# Antibody substitutions against the small subunit of nitrite reductase

How does an antibody grip a surface where charged side chains sit among small nonpolar ones, mostly on loops? Charges need partners when they leave water, while nonpolar patches need a close fit. This is the problem posed by our target, the small subunit of nitrite reductase (NADH) from Actinomycetota. All structures and binding effects here are computed, not measured, and may be mistaken.

Target sequence: MTRWTVVCRYDDLIPERGVAALVDGEAVAVFRTHDGVLHALSNTDPFSEASVLSRGIVGDRDGAPTVASPIYKQRFDLRTGTCLDDPDVAVARYPVRVTDGIVEVGGA

Starting antibody Fv: VH: EVTLKESGPALVKPTQTLTLTCTFSGFSLSDKRIGVGWIRQPPGKALEWLANIRSKDKKRYNPSLKNRLTISKDTSKNQVVLTMTNMDPVDTATYYCARLILNAFDVWGQGTMVTVSS VL: DIQMTQSPSSLSASVGDRVTITCLASEDIYFHLAWYQQKPGKAPKLLIYAADLLQSGVPSRFSGSGSGTDYTLTISSLQPEDFATYYCQQSRKKPLTFGGGTKVEIK

The predicted pose of the binder on its target:
């Protein structure tokens, strides 16, 4: 059974920006892309081990939405968590939903 | 159109080294997101990943076979080569090469059956 | 190594049936999962990647779902060309590992 954690109101999310939330003891980055779609990934940058991905720059590579870590600039596919610069590396992806205007993230 | 084709011997004797060549077209290994992998399937059994190679000679091997496997590429010929040492009858399988996009195999060769017997 | 357990190992179904196939990972894989279809004598064909993303050219009757350790491939209305063996594959950790397969047969 998936436990859902309330993060924020959907309308409080800034398009092309991320926020960090604590979900069952794990730091999770939640992004809203320009098309209004939400993505949730581990906030931990696996290359620096710093909890920083929510502060990354949202972008696009060949039609895929991405976030670039602020530390070493590796880019992660927001849909899958896979690092485009080193595809053997991926961050955890989390379920995310909106219920009555409230953003919720599911545990692993 | 993306294609891959396996070539190599159909019959190998125990203890010999198997060399398989994957010749591909329609893509290049210059993109970090793209690789070529080798997967085998014994008759009537499940698939087993062997190895893959990406740009800049980034290689990964199945650890259960690591001491027996070598993967390399020749970008001028659009080829990836797998060698597997000390072949045994249990290695009898169909061997596939496939394009690896990020972490899934999206286009496969037709496969080549390799039988290991005296 | 992450073990992938598929169930059922085989099933019989009729054209038009809704079919579900389950893949269980030995640890959390965070949506890092692909589904393949394989017909006898043919190479596998990618259907679903990243647990729920449909590969280009694959009919919309195929869908993927799940999270954590439990993942499902669904065929909403089985067609004659869908009788095949289906495999899942995790990509969370090396070695990449496949499930044992689920054979879908005509009832």
């Amino acid at each position: 059974m998936t436990r859902w954690t309330v993060v924020c109101r959907y309308d409080d999310l800034i398009p092309e920006r991320g926020v960090a939330a604590l979900v069952d003891g794990e730091a999770v980055a939640v992004f809203r892309t320009h098309d209004g779609v939400l993505h949730a990934l581990s906030n931990t940058d696996p290359f620096s081990e710093a909890s920083v991905l929510s502060r990354g720059i949202v972008g696009d590579r060949d039609g895929a939405p991405t976030v670039a870590s602020p530390i070493y600039k590796q880019r992660f596919d927001l849909r899958t968590g896979t690092c485009l610069d080193d595809p053997d590396v991926a961050v955890a992806r989390y379920p995310v939903r909106v219920t009555d205007g409230i953003v919720e993230v599911g545990g692993a | 159109e993306v294609t891959l084709k396996e070539s190599g011997p159909a019959l190998v004797k125990p203890t010999q080294t198997l060399t398989l060549t994957c010749t591909f077209s329609g893509f290049s290994l210059s993109d970090k997101r793209i690789g070529v992998g080798w997967i085998r399937q014994p008759p009537g059994k499940a698939l087993e990943w062997l190895a893959n190679i990406r740009s800049k000679d980034k290689k990964r091997y199945n650890p259960s076979l690591k001491n027996r496997l070598t993967i390399s590429k020749d970008t001028s010929k659009n080829q990836v080569v797998l060698t597997m040492t000390n072949m045994d009858p249990v290695d009898t399988a169909t061997y596939y090469c496939a394009r690896l996009i990020l972490n899934a195999f999206d286009v496969w060769g037709q496969g080549t059956m390799v039988t290991v017997s005296s | 190594d992450i073990q992938m357990t598929q169930s059922p190992s085989s099933l019989s179904a009729s054209v038009g049936d809704r079919v579900t196939i389950t893949c269980l990972a030995s640890e959390d894989i965070y949506f890092h999962l692909a589904w393949y279809q394989q017909k006898p004598g043919k190479a596998p064909k990618l259907l679903i990647y990243a647990a729920d993303l449909l590969q280009s050219g694959v009919p919309s009757r195929f869908s993927g779902s799940g999270s954590g350790t439990d993942y499902t491939l669904t065929i909403s209305s089985l067609q004659p060309e869908d009788f095949a063996t289906y495999y899942c594959q995790q990509s969370r950790k090396k070695p990449l590992t496949f499930g044992g397969g689920t054979k879908v047969e005509i009832k």

HC and LC mark the antibody's heavy and light chains, and residues with neither label belong to the target. Numbering is sequential along each chain. Each candidate is made from the current lead, initially the starting antibody, and compared with it.

1. HC Arg60 lies against target Asp88 and forms a salt bridge with it. What happens with HC R60K? Result: computed binding goes up, and this candidate becomes the current lead. HC Lys60 still touches Asp88, without the salt bridge, and HC Arg54 now also rests against that aspartate. These contacts do not readily explain the gain.

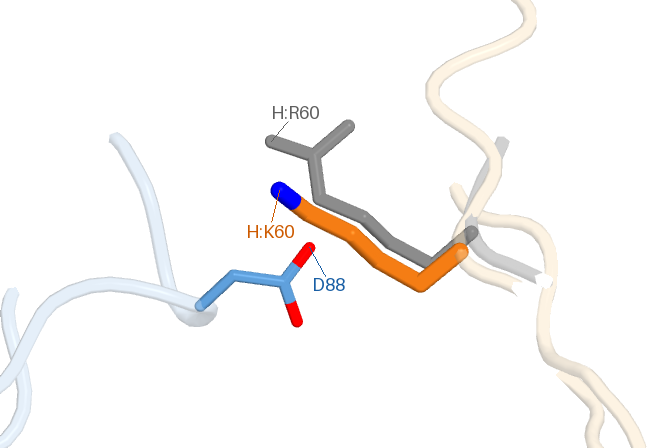
HC R60K beside target Asp88, with the old side chain in gray, the new one in orange and the target in blue. The close-ups each come from a single predicted structure, whose polar contacts are dashed; the text goes by what most predictions agree on, which may be fewer bonds.

2. LC Lys94 also forms a salt bridge with Asp88. How does an aromatic replacement, LC K94Y, fare? Result: computed binding is about the same, and the current lead stays. LC Tyr94 touches Asp88 and hydrogen-bonds to it, while HC Lys58 gains a salt bridge there, perhaps making up for the lost one.

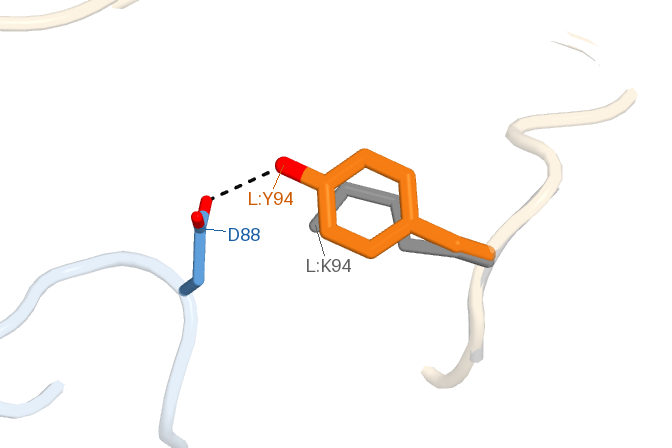
LC K94Y beside target Asp88.

3. LC Asp52 pairs its charge with Arg93. What does the extra methylene of LC D52E do? Result: computed binding goes down sharply, and the substitution is dropped. No reliable bound structure emerges, so there are no contacts to inspect. Since the charge is unchanged, the pairing may depend on aspartate's shorter reach.

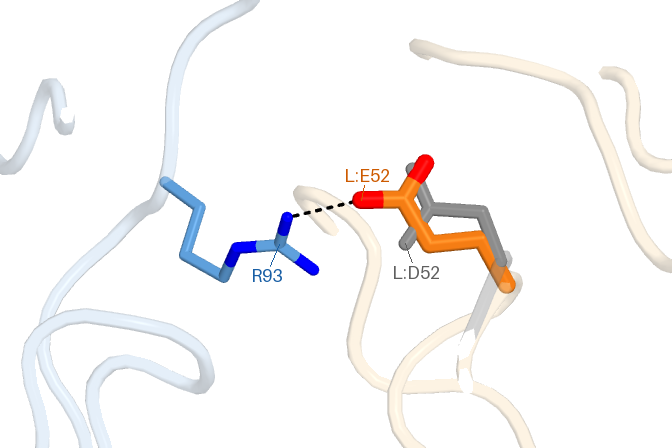
LC D52E beside target Arg93.

4. LC Ala50 sits against Thr80, and its backbone hydrogen-bonds to Arg93. What follows from LC A50Y? Result: this candidate is expected to be a much weaker binder and is set aside. The complex cannot be modelled with confidence, but a plausible reason is that the ring has no room where the methyl group fits.

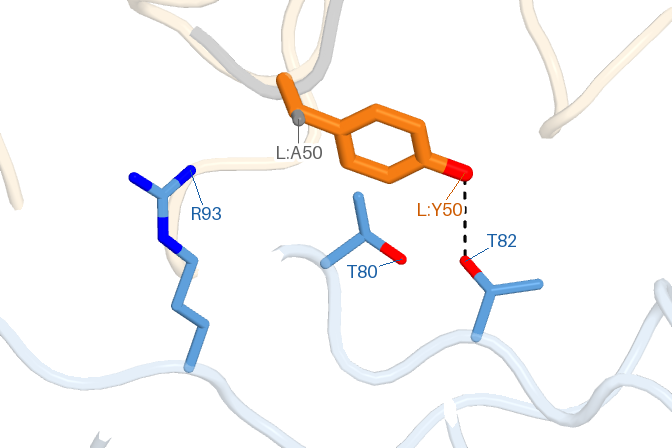
LC A50Y with target Thr80, Thr82 and Arg93.

5. HC Asn103, in CDR-H3, hydrogen-bonds to the backbone of Pro87. What if HC N103L makes this position nonpolar? Result: computed binding goes up, and the substitution is carried forward. HC Leu103 leans on Asp88, while the hydrogen bond and the contact of HC Arg33 with Leu84 disappear. Leucine is cheaper to remove from water, which may outweigh those losses.

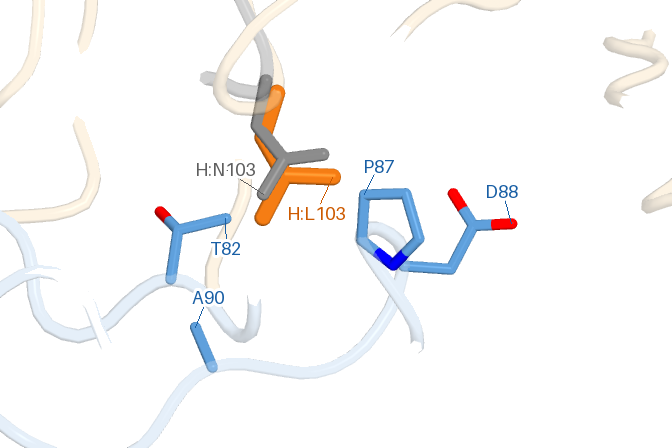
HC N103L with target Thr82, Pro87, Asp88 and Ala90.

6. LC Asp28, in CDR-L1, touches Ala108. How does LC D28T compare? Result: the candidate is expected to be a stronger binder and becomes the current lead. LC Thr28 keeps that contact. Elsewhere, HC Lys32 meets Asp85 and HC Arg33 regains Leu84, while HC Arg54 eases away from Asp88. A neutral side chain probably suits a nonpolar neighbor on an acidic target better than a carboxylate does.

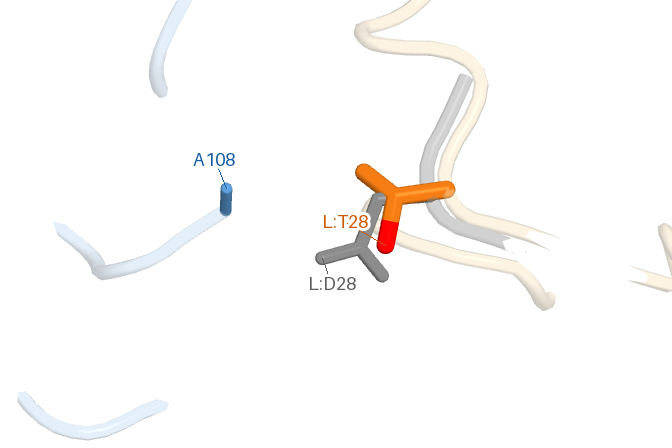
LC D28T beside target Ala108.

7. HC Arg54, in CDR-H2, rests on Pro87 and forms a salt bridge with Asp88. What should we expect of HC R54Y? Result: computed binding goes up greatly, and the current lead takes the tyrosine. It covers both Pro87 and Asp88 and hydrogen-bonds to the latter. HC Lys60 also gains a salt bridge with Asp88, HC Leu103 reaches Ala90, and LC Tyr49 meets Thr80. A ring suits proline and a hydroxyl suits aspartate, so tyrosine may seat this whole loop better.

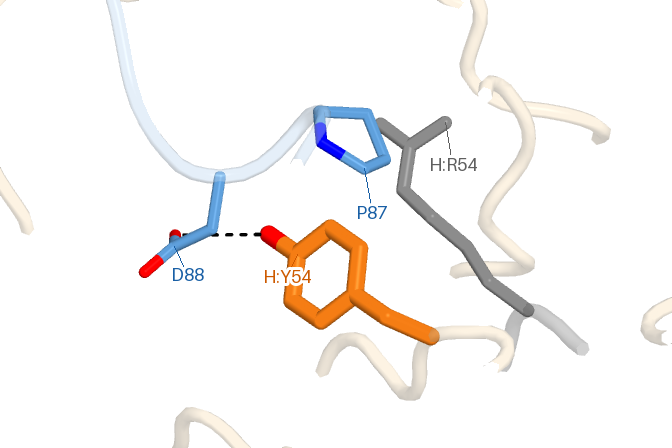
HC R54Y with target Pro87 and Asp88.

8. HC Gly35 only grazes Pro87. What comes of giving it a side chain with HC G35S? Result: computed binding holds level, and glycine stays. Serine likewise hardly reaches Pro87. HC Leu102 gains contact with Asp77 and LC His32 hydrogen-bonds to the Thr80 backbone, but these additions bring no evident benefit.

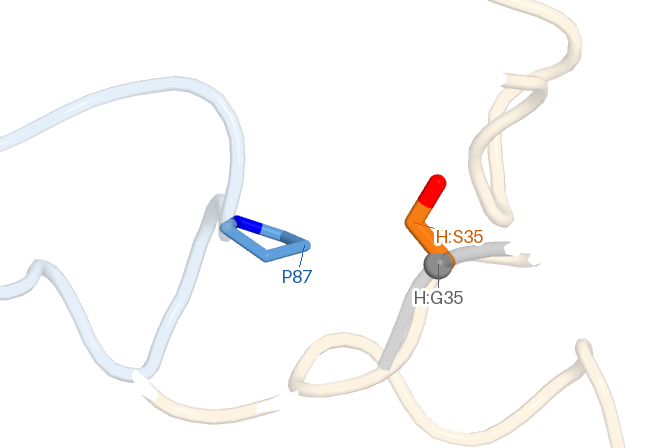
HC G35S near target Pro87.

9. Its neighbor HC Ile34 also has only a glancing contact with Pro87. Does trimming it by HC I34V matter? Result: the candidate is expected to bind about equally well and is not adopted. Valine is just as marginal a contact, suggesting that the missing carbon contributes little to the interface.

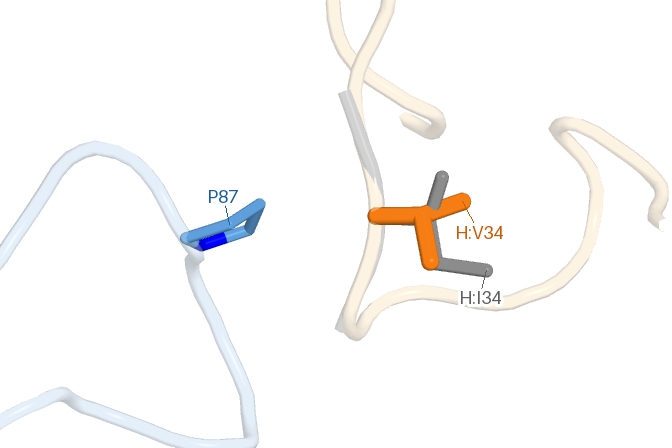
HC I34V near target Pro87.

10. HC Lys60 now both touches Asp88 and forms a salt bridge with it. What does restoring arginine by HC K60R do? Result: computed binding is essentially unchanged, so lysine remains. Arginine makes the same contacts, although HC Lys32 loses touch with Asp85. Lysine's earlier advantage apparently depends on its surroundings, which have since changed.

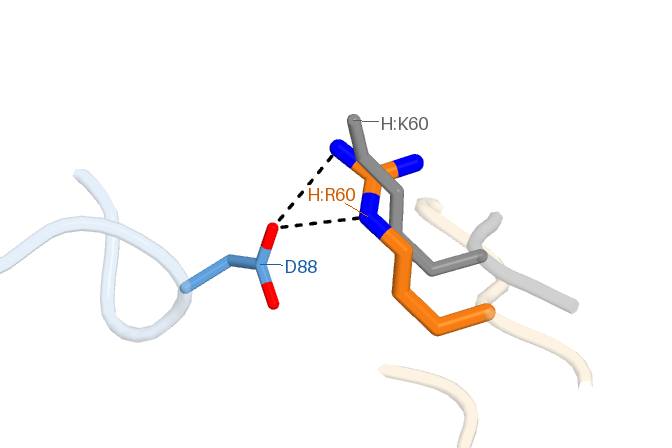
HC K60R beside target Asp88.

11. HC Lys32, in CDR-H1, lies against Asp85. What happens when HC K32V shortens it and removes its charge? Result: computed binding hardly moves, and the current lead stands. Valine only brushes the stretch from Leu84 to Pro87, so the lysine contact seems dispensable.

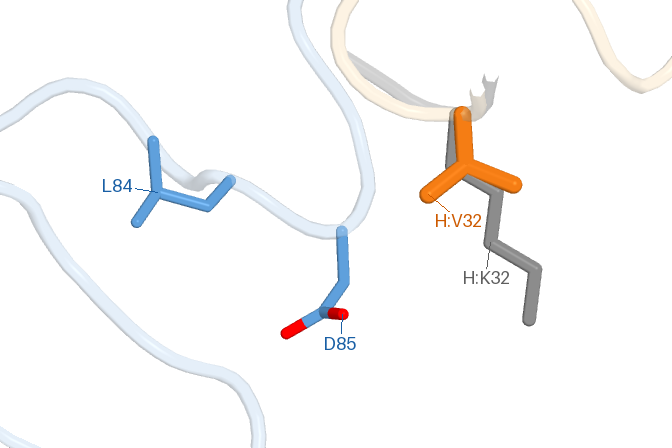
HC K32V with target Leu84 and Asp85.

12. LC Phe31 nestles against Arg93, Tyr94 and Pro95. How does the larger ring of LC F31W fare? Result: the candidate is expected to be a far weaker binder and is discarded. Tryptophan keeps Arg93 and Pro95 but loses Tyr94, and LC Leu53 parts from Arg79. Hydrogen bonds appear from LC Tyr30 to Glu26 and from LC Ser67 to Thr2, and HC Leu102 meets Asp77. The extra bulk probably shifts the fit at a cost that these contacts cannot repay.

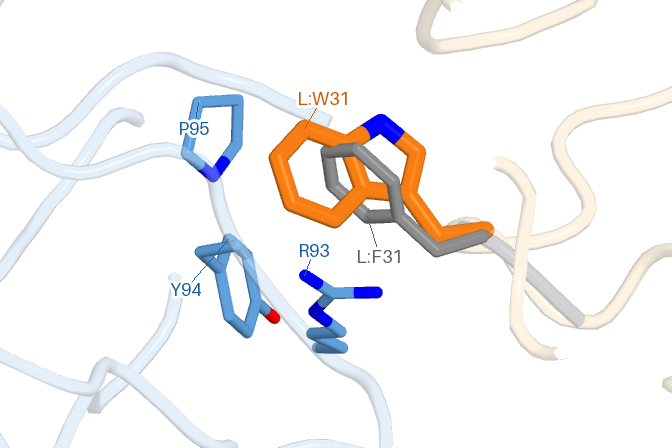
LC F31W with target Arg93, Tyr94 and Pro95.

13. HC Lys32 still rests on Asp85. What about a small polar replacement, HC K32T? Result: computed binding stays much the same, and lysine is retained. Threonine touches Asp85 and hydrogen-bonds to the Leu84 backbone, perhaps merely replacing a bond to water. As with valine, the position appears tolerant.

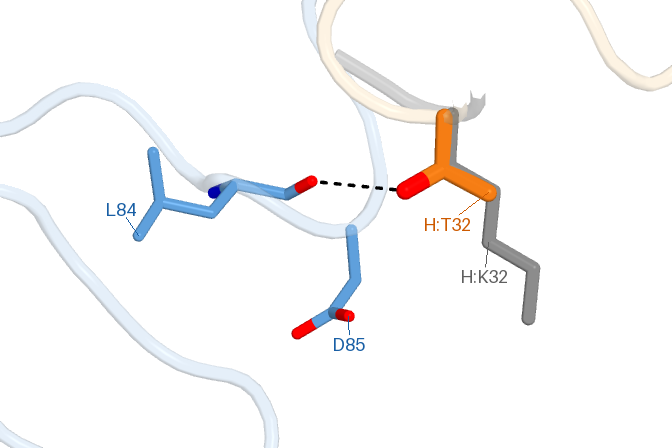
HC K32T with target Leu84 and Asp85.

14. LC Tyr30 spans Ala92, Tyr94 and Ala108. What is the effect of making it aliphatic with LC Y30L? Result: computed binding goes down steeply, so tyrosine stays. Leucine touches both alanines but misses Tyr94. Contact with that target residue is also lost with LC F31W, suggesting that aromatic packing against it matters.

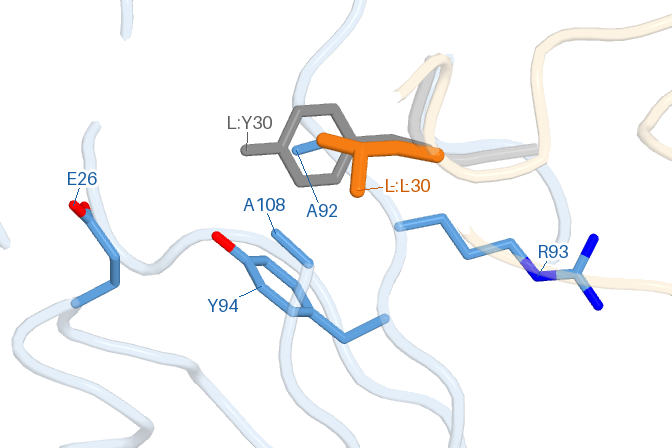
LC Y30L with target Glu26, Ala92, Arg93, Tyr94 and Ala108.

15. HC Lys56, in CDR-H2, scarcely reaches Asp85. Does HC K56R change anything? Result: the candidate is expected to be a comparable binder and is not kept. Arginine finds no lasting contact with the target and probably faces solvent.

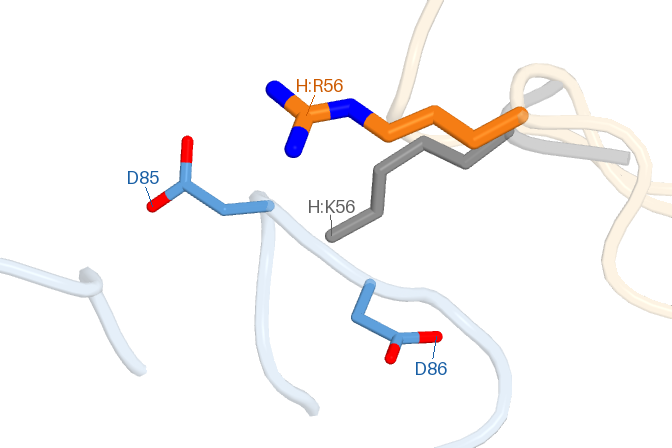
HC K56R near target Asp85 and Asp86.

16. HC Arg33 touches Leu84 and forms a salt bridge with Asp62, but also lies near the positive Arg61. How does HC R33K affect that balance? Result: computed binding is about level, and the current lead is unchanged. Lysine keeps only the Leu84 contact, so the lost attraction and the relieved repulsion may cancel.

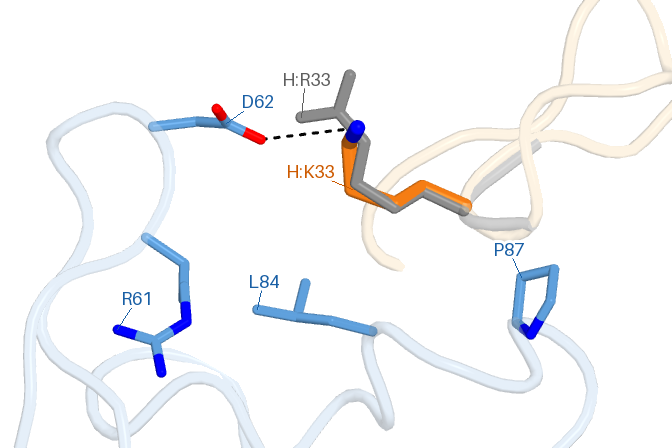
HC R33K with target Arg61, Asp62, Leu84 and Pro87.

The best design overall is candidate 7, which carries HC R54Y, HC R60K, HC N103L and LC D28T. Its interface is modelled with confidence, and it is expected to be a much stronger binder than the starting antibody.

Final sequence: VH: EVTLKESGPALVKPTQTLTLTCTFSGFSLSDKRIGVGWIRQPPGKALEWLANIYSKDKKKYNPSLKNRLTISKDTSKNQVVLTMTNMDPVDTATYYCARLILLAFDVWGQGTMVTVSS VL: DIQMTQSPSSLSASVGDRVTITCLASETIYFHLAWYQQKPGKAPKLLIYAADLLQSGVPSRFSGSGSGTDYTLTISSLQPEDFATYYCQQSRKKPLTFGGGTKVEIK

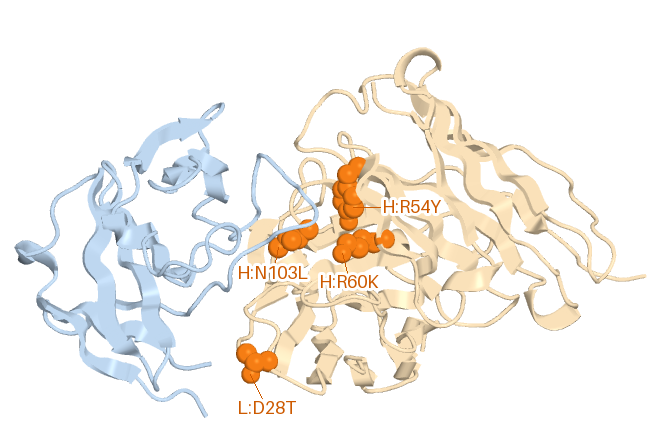
The final complex, with the target in pale blue, the antibody in pale orange and the side chains that differ from the start as orange spheres.

What, then, does this target want? Around its acidic loop, the predictions favor tyrosine at HC 54, covering Pro87 and hydrogen-bonding to Asp88, with leucine at HC 103 against nearby Thr82 and Ala90. HC Lys58, HC Lys60 and LC Lys94 supply positive charge around Asp88, although arginine at HC 60 in the final setting, or tyrosine at LC 94 in an earlier one, does about as well.

Along target Ala92 to Pro95, the predictions favor a precise fit: LC Tyr30 and LC Phe31 against Tyr94, a small residue at LC 50, and the short acid LC Asp52 paired with Arg93. Neutral threonine is preferred to aspartate at LC 28. The substitutions tried at HC 32 to 35 and HC 56 make little difference. The changes to avoid are added bulk or length at LC 31, 50 and 52, and loss of the ring at LC 30.